# Editing a minibinder against a Saccharothrix DUF5753 protein

The target is a DUF5753 domain-containing protein from Saccharothrix. Its site is a largely nonpolar helical surface, bordered by charged residues, loops and strands. The binder is a 67-residue minibinder with three helices. All structures and binding effects here are computed, not measured.

Target: MRLHGPAPDTLVALALHERMARTITGYEPFTVPSLAQTEDYARALTGDSAIAAARIARQEALHTLNRPDTVLYVLEAAVRGVVGGPAVMRDQMLRLAMMCETTRVTPRLVPMDAPFDDAVVRNGALLTFTEPIKPLAYAETDTATVFHEAPQIVAHYETKMRRLDALALPPAQSRAIFTHWADVYDRLV

Starting binder: MKLTKKEREKRLKAARREMIDALKGLLKGDPNDPEKRFKRERLDKFARLHFGKPLEEVTEEEKEKFL

The two are predicted to dock like this:
Amino acid sequence: MRLHGPAPDTLVALALHERMARTITGYEPFTVPSLAQTEDYARALTGDSAIAAARIARQEALHTLNRPDTVLYVLEAAVRGVVGGPAVMRDQMLRLAMMCETTRVTPRLVPMDAPFDDAVVRNGALLTFTEPIKPLAYAETDTATVFHEAPQIVAHYETKMRRLDALALPPAQSRAIFTHWADVYDRLV
Amino acid sequence: MKLTKKEREKRLKAARREMIDALKGLLKGDPNDPEKRFKRERLDKFARLHFGKPLEEVTEEEKEKFL
């Protein structure tokens, strides 16, 4: 059964690739990316404390001595879509704002007035590694995580991430938006 | 429902244990499953680069440190 999380072998493969990566670039259009989620947000989104704990455990890769340089694109729709109620959303927005300043994981906001195309409407992640390890791309469906290492497919994801980079706000401006929405949600608590 | 700090730490430890167990299962898994084979082959390259030996020869202690 795969309703709310990857199968165990997929989970460990993701975790190990993230620990070995030189760079990680990820994008989710309608939720905060898994690598930036608070436990409360992940639990509210999935309905499962064990799945949420697994997402938090994966984030340890981001705190190692050889941690990857990581950019996570966050569509404004994910900022506005309420998961778990305003207190959960407030804390999630505060986490994103803090990451912009204090970690090698950089959330970047893609505003809703950006010109949308296929890069913006579909999820995806791209990981690079030290030679001779080939890059890895992946995307998630409701029931599976699909991994790609074929050069033509990796190139597609490189183009996707370059497009998102062009559309996204710089980190300081992204932080300001996350901070603004943390304040909006705090007033609703 | 909110978890206490102690409950969160316990669940995180359990999640890491499950990842280690999944890695062992991947080594023993069906060689004809193309998705598991893809994962095993990539992780084997990591083991050879990082530990200088095949994934199946990496010790339990080394797996725990790596994860």
């Amino acid at each position: 059964m795969r309703l709310h999380g990857p199968a165990p072998d997929t989970l460990v493969a993701l975790a190990l690739h993230e620990r070995m990566a030189r760079t990680i670039t990820g994008y989710e259009p309608f939720t905060v990316p898994s690598l930036a989620q608070t436990e409360d947000y992940a639990r509210a989104l999935t309905g499962d404390s064990a799945i949420a704990a697994a997402r938090i455990a994966r984030q340890e890769a981001l705190h190692t001595l050889n941690r990857p340089d990581t950019v996570l694109y966050v569509l404004e729709a994910a900022v506005r879509g309420v998961v778990g109620g305003p207190a959960v959303m407030r804390d999630q927005m505060l986490r994103l704002a803090m990451m912009c300043e204090t970690t090698r994981v950089t959330p970047r906001l893609v505003p809703m007035d950006a010109p949308f195309d296929d890069a913006v409407v579909r999820n995806g992640a791209l990981l690079t590694f030290t030679e001779p390890i080939k890059p890895l791309a992946y995307a998630e469906t409701d029931t599976a995580t699909v991994f790609h290492e074929a050069p033509q497919i990796v190139a597609h994801y490189e183009t996707k991430m370059r497009r998102l980079d062009a559309l996204a706000l710089p980190p300081a401006q992204s932080r300001a938006i996350f901070t603004h929405w943390a304040d909006v949600y705090d007033r609703l608590v | 429902m909110k978890l206490t700090k102690k409950e969160r730490e316990k669940r995180l430890k359990a999640a890491r244990r499950e990842m280690i167990d999944a890695l062992k299962g991947l080594l023993k898994g069906d060689p004809n499953d193309p998705e598991k084979r893809f994962k095993r082959e990539r992780l084997d390259k990591f083991a050879r680069l990082h530990f200088g030996k095949p994934l199946e020869e990496v010790t339990e202690e080394e797996k725990e440190k790596f994860l």

At the start, binder helix 1 lays L12, A15, M19 and A22 across a target surface that includes P8, V12, A53 and A57. Helix 2 brings binder F38, K39, R42 and F46 to the region around target D9, H17, I133 and F147. The binder's C-terminal residues cover target L16. Each step edits the parent, meaning the best design so far.

## Step 1: R42E + L49D

R42E + L49D, both in helix 2, is predicted to impair binding severely. In the parent, binder R42 forms a salt bridge with target E149 and hydrogen bonds to target H17 and the K134 backbone, while binder L49 rests on target I133. The variant cannot be placed reliably. Plausibly, one new carboxylate repels E149 and the other suits a nonpolar neighbour poorly. Neither edit is kept.

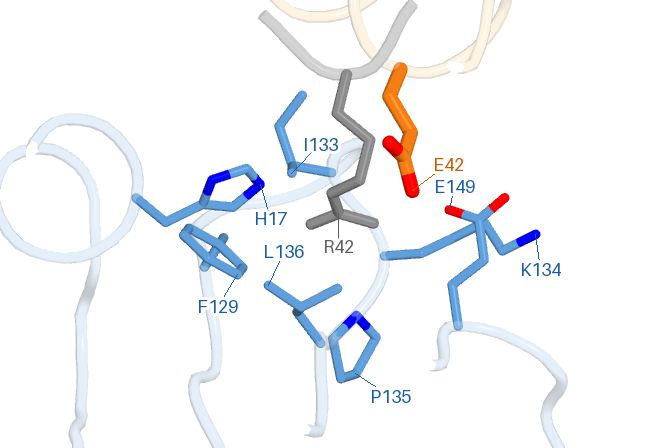
R42E overlaid on the parent's pose, with the old side chain gray, the new one orange and target residues, including H17, K134 and E149, blue. Each close-up shows one of several predicted models, with close polar atoms joined by dashes; the text follows the consensus of the predictions, so the two can differ.

## Step 2: L12V + F46L

L12V + F46L is predicted to improve binding and becomes the parent. On helix 1, binder V12 keeps target I56 and A57 and adds A53. On helix 2, binder L46 meets the same target residues as the phenylalanine: H17, M20, F129 and I133. Binder L43 and H50 also gain packing. Smaller hydrophobic side chains may let the helices settle closer, though neither edit can be credited alone.

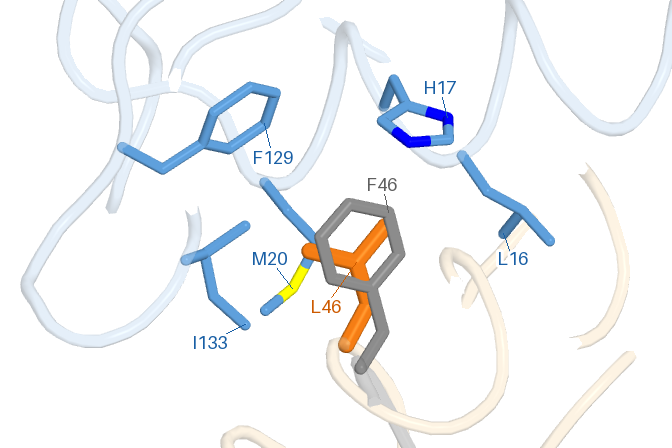
F46L among target L16, H17, M20, F129 and I133.

## Step 3: R16M + A22H

The helix 1 pair R16M + A22H is far inferior by the score and is dropped. Binder position 16 only grazes the target with either side chain. Binder A22 sits against target P8 and V12, whereas histidine keeps only P8. The binder's N-terminus also loses its hold on target R43, suggesting that a bulky ring in a tight spot shifts the helix.

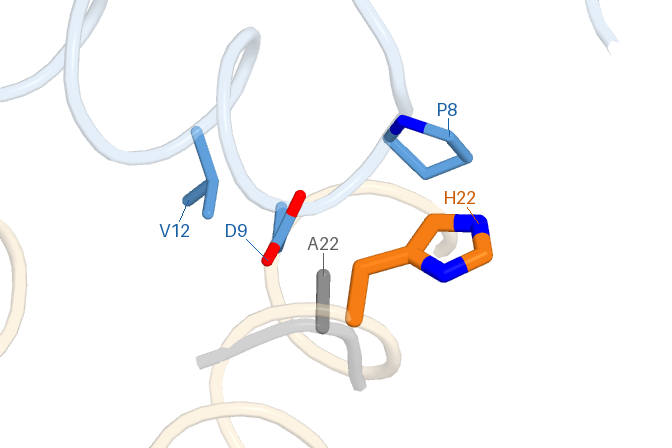
A22H beside target P8, D9 and V12.

## Step 4: K2R + L23M + K45Y

Together, K2R + L23M + K45Y are expected to hurt badly, so the parent stays. Binder K2, in the opening loop, and K45, in helix 2, hardly reach the target, while L23 in helix 1 lies against target V12 and L16. Replacing that leucine with flexible methionine could loosen the fit, but no dependable complex emerges, and the contacts do not identify the cause.

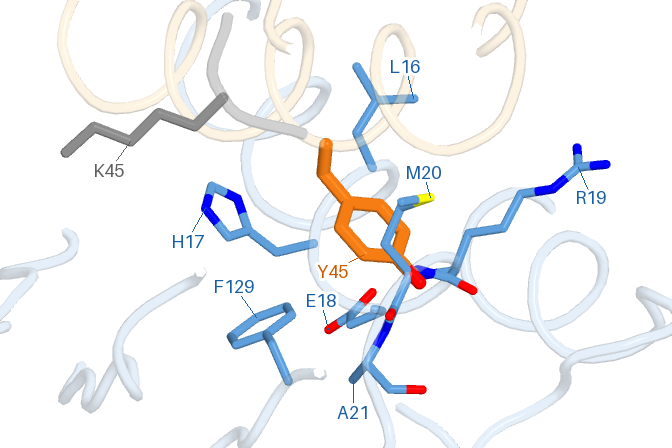
K45Y overlaid on the parent's pose, with target residues including H17, M20 and F129.

## Step 5: R11Q + M19F + L46M

R11Q + M19F + L46M is predicted to destabilize the complex greatly and is discarded. Binder R11 hydrogen bonds to target S49, which glutamine merely brushes. Binder F19 retains methionine's contacts with target L11, V12 and A15, while binder M46 loses target F129. Small losses on both helices may add up, and the rigid ring may fit less well than its contacts imply.

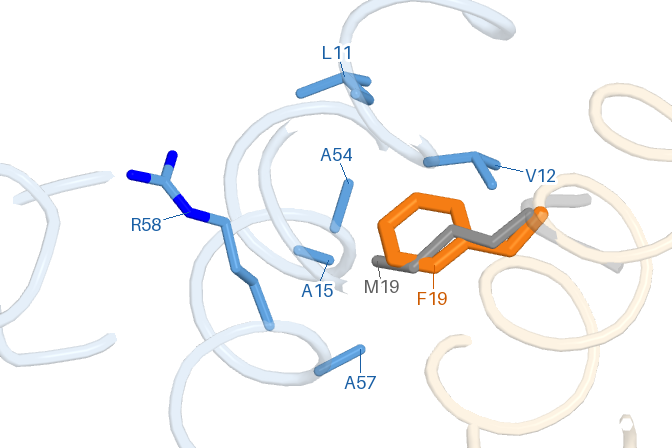
M19F facing target L11, V12, A15 and A57.

## Step 6: L43Y + F66W

With L43Y + F66W, the design is far inferior by the score, and the parent stands. Binder L43 in helix 2 contacts target A13 and L16, and binder F66 in helix 3 covers target L16, R19 and M20. Enlarging both probably crowds the space around target L16, although the variant's placement is too uncertain to show this.

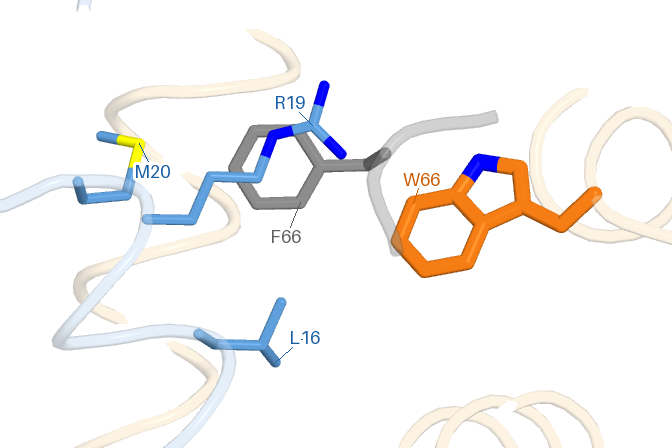
F66W overlaid on the parent's pose near target L16, R19 and M20.

## Step 7: L27A

L27A is predicted to stabilize the complex and is carried forward. Neither side chain at this helix 1 position makes lasting contact with the target. Elsewhere, binder K36 trades its salt bridge with target D9 for simple packing. The contacts do not explain the gain, which may come indirectly from how the binder's own helices sit together.

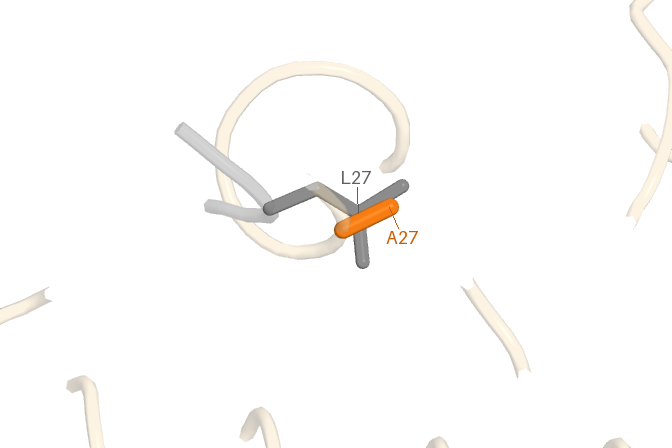
L27A, with no target residue close enough to draw.

## Step 8: F38I

F38I alone is predicted to impair binding sharply, so phenylalanine stays. Binder F38, on helix 2, lies across target L136, F147 and E149, and with isoleucine there is no well-defined binding mode. A short, β-branched side chain probably cannot replace the reach and flat face of the ring against these strand and loop residues.

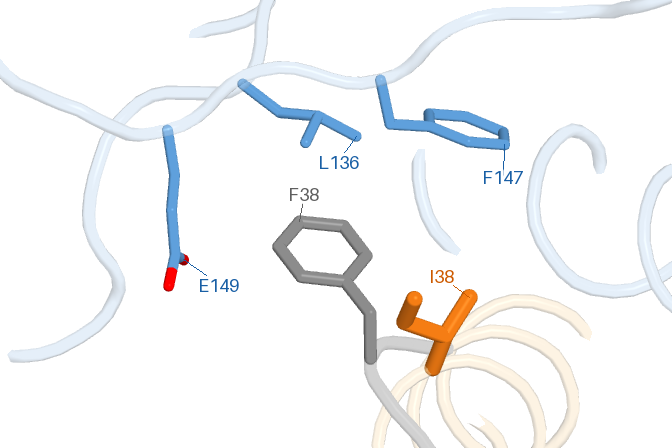
F38I overlaid on the parent's pose beside target L136, F147 and E149.

## Step 9: R16K

R16K leaves predicted binding essentially unchanged and is not adopted. Binder R16, on helix 1, only skims target E60, whereas lysine forms a salt bridge with it. An ion pair near solvent often gains little over the hydration it replaces, which may be why this one brings no clear benefit.

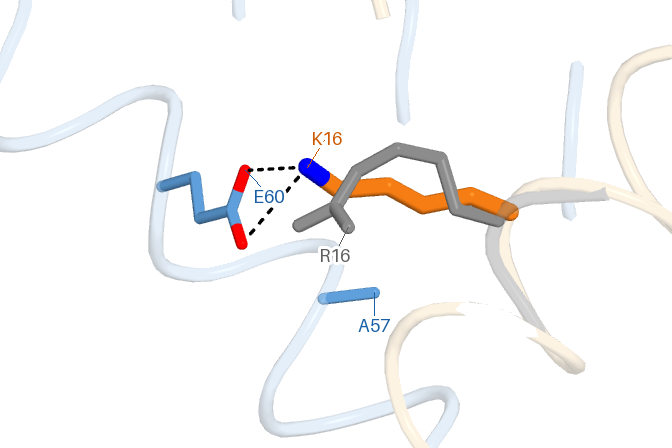
R16K near target A57 and E60.

## Step 10: V12K + M19A + K39R

V12K + M19A + K39R is expected to hurt greatly and is set aside. The variant has no trustworthy docked arrangement, but the parent suggests possible causes. On helix 1, binder K12 would bring charge to nonpolar target A53, I56 and A57, and binder A19 would uncover target L11 and V12. On helix 2, arginine may not reproduce binder K39's salt bridge to target D9 and hydrogen bond to target T10.

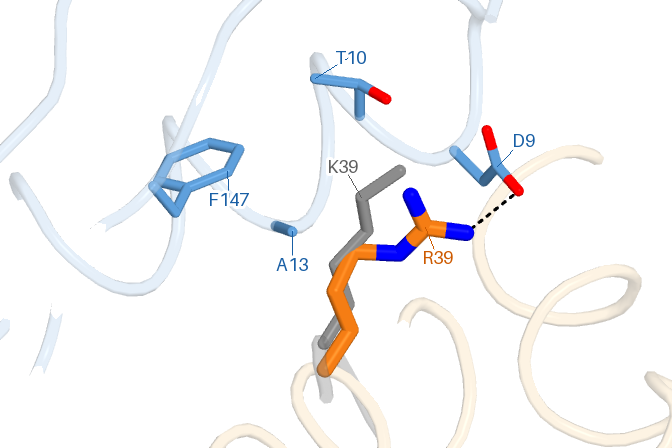
K39R with target D9, T10, A13 and F147.

## Step 11: E18V + L43I + H50K

E18V + L43I + H50K is superior by the score, and all three edits join the parent. Each position keeps its partners: binder V18 on target P8, binder I43 on target A13 and L16, and binder K50 on target M20. On helix 1, binder M19 picks up target A15, and binder A22 picks up target V12. Valine may suit the nonpolar proline ring better than glutamate does, but its share of the gain cannot be separated.

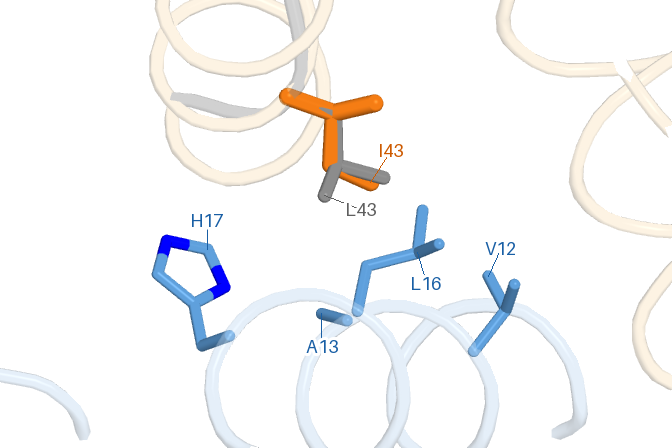
L43I beside target V12, A13, L16 and H17.

## Step 12: M19W + F66V

M19W + F66V is predicted to destabilize the complex and is not kept. Binder W19 retains methionine's partners and extends to target A54 and R58, but binder A15 loses target A53. Binder V66 stays on target L16 and gains a backbone hydrogen bond to target R19, while giving up target M20. The indole may prop helix 1 away as valine leaves a nonpolar patch exposed.

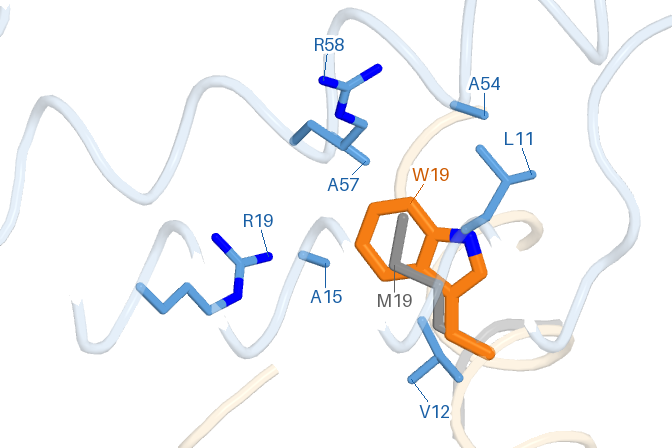
M19W among target L11, V12, A15, A54, A57 and R58.

## Step 13: R11P + A22G + L26Q

The helix 1 edits R11P + A22G + L26Q are predicted to impair binding heavily and are rejected. In the parent, these positions press against target S49, P8 with V12, and D9, respectively. All three replacements make only glancing contact, and the binder's N-terminus leaves target R43. Proline and glycine both disfavor helices, so a less stable helix probably compounds the lost packing.

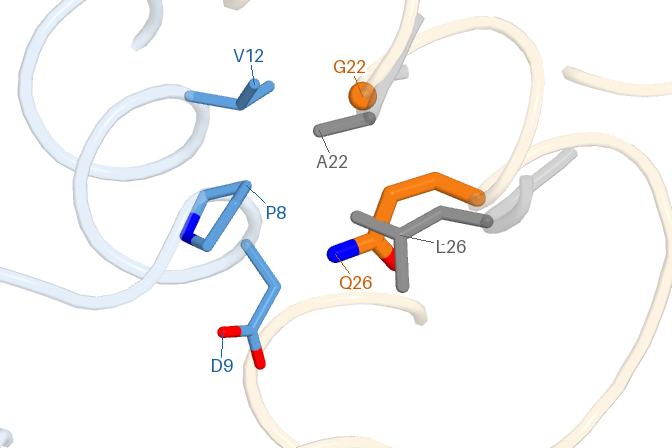
A22G and L26Q near target P8, D9 and V12.

## Step 14: M19W + I43Y

By the score, M19W + I43Y is far inferior, leaving the parent in place. Large rings replace binder M19, on target L11, V12, A15 and A57, and binder I43, on target A13 and L16. No convincing complex results. Tyrosine at 43 accompanies the same outcome in step 6, which suggests limited room there, though it is never tested alone.

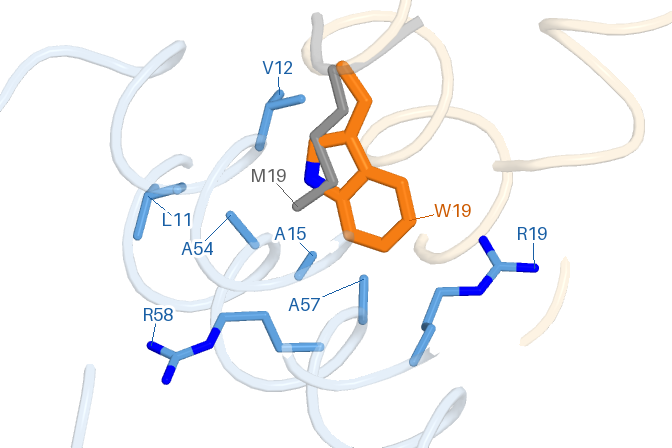
M19W with target L11, V12, A15, R19 and A57.

## Step 15: A22R

A22R is expected to hurt, and alanine is retained. Arginine keeps this helix 1 position's contacts with target P8 and V12 and adds a salt bridge to target D9. However, binder V18, M19 and L23 lose target P8, A15 and L16, respectively. The disturbed packing appears to cost more than the new polar contacts return.

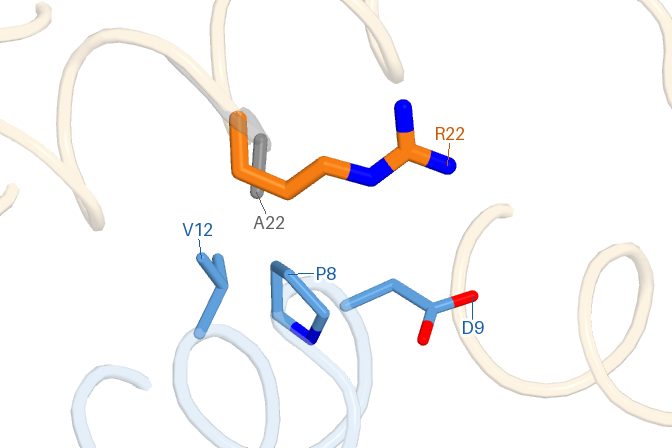
A22R beside target P8, D9 and V12.

## The resulting design and what the target wants

The best design carries L12V + E18V + L27A + L43I + F46L + H50K. It is far superior to the start by the score, and its interface is predicted with confidence.

Final binder: MKLTKKEREKRVKAARRVMIDALKGLAKGDPNDPEKRFKRERIDKLARLKFGKPLEEVTEEEKEKFL

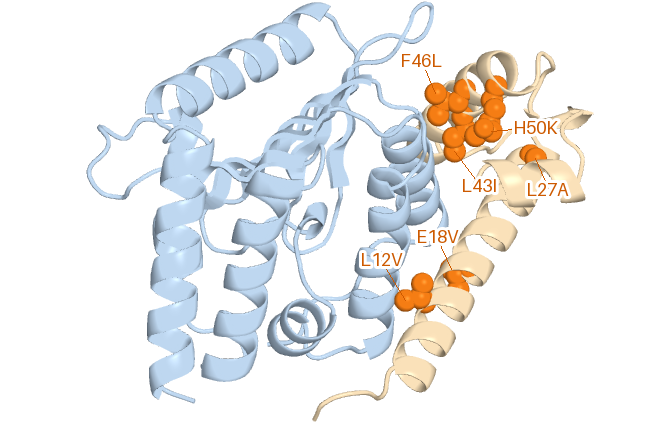
The final complex, with the target pale blue, the binder pale orange and side chains that differ from the start as orange spheres.

The predictions favor modestly sized nonpolar side chains against the target's helices. On binder helix 1, that means valine at 12 and 18, methionine at 19 and alanine at 22, with alanine also preferred at 27, away from the interface. On helix 2, binder I43 and L46 cover target A13, L16 and M20, and binder F66 and L67 complete that patch.

Toward the target's strands and loops, the predictions favor keeping the aromatic binder F38, which a single edit supports directly. Binder K39 and R42, paired with target D9 and E149, also look worth preserving, although they change only alongside other residues.

The predictions argue against extra bulk at binder 19, 22 and 43, acidic residues at 42 and 49, and helix breakers in helix 1, mostly on the evidence of combined edits. New salt bridges from binder 16 or 22 bring no predicted gain, so close nonpolar fit appears to matter more there than added charge pairing.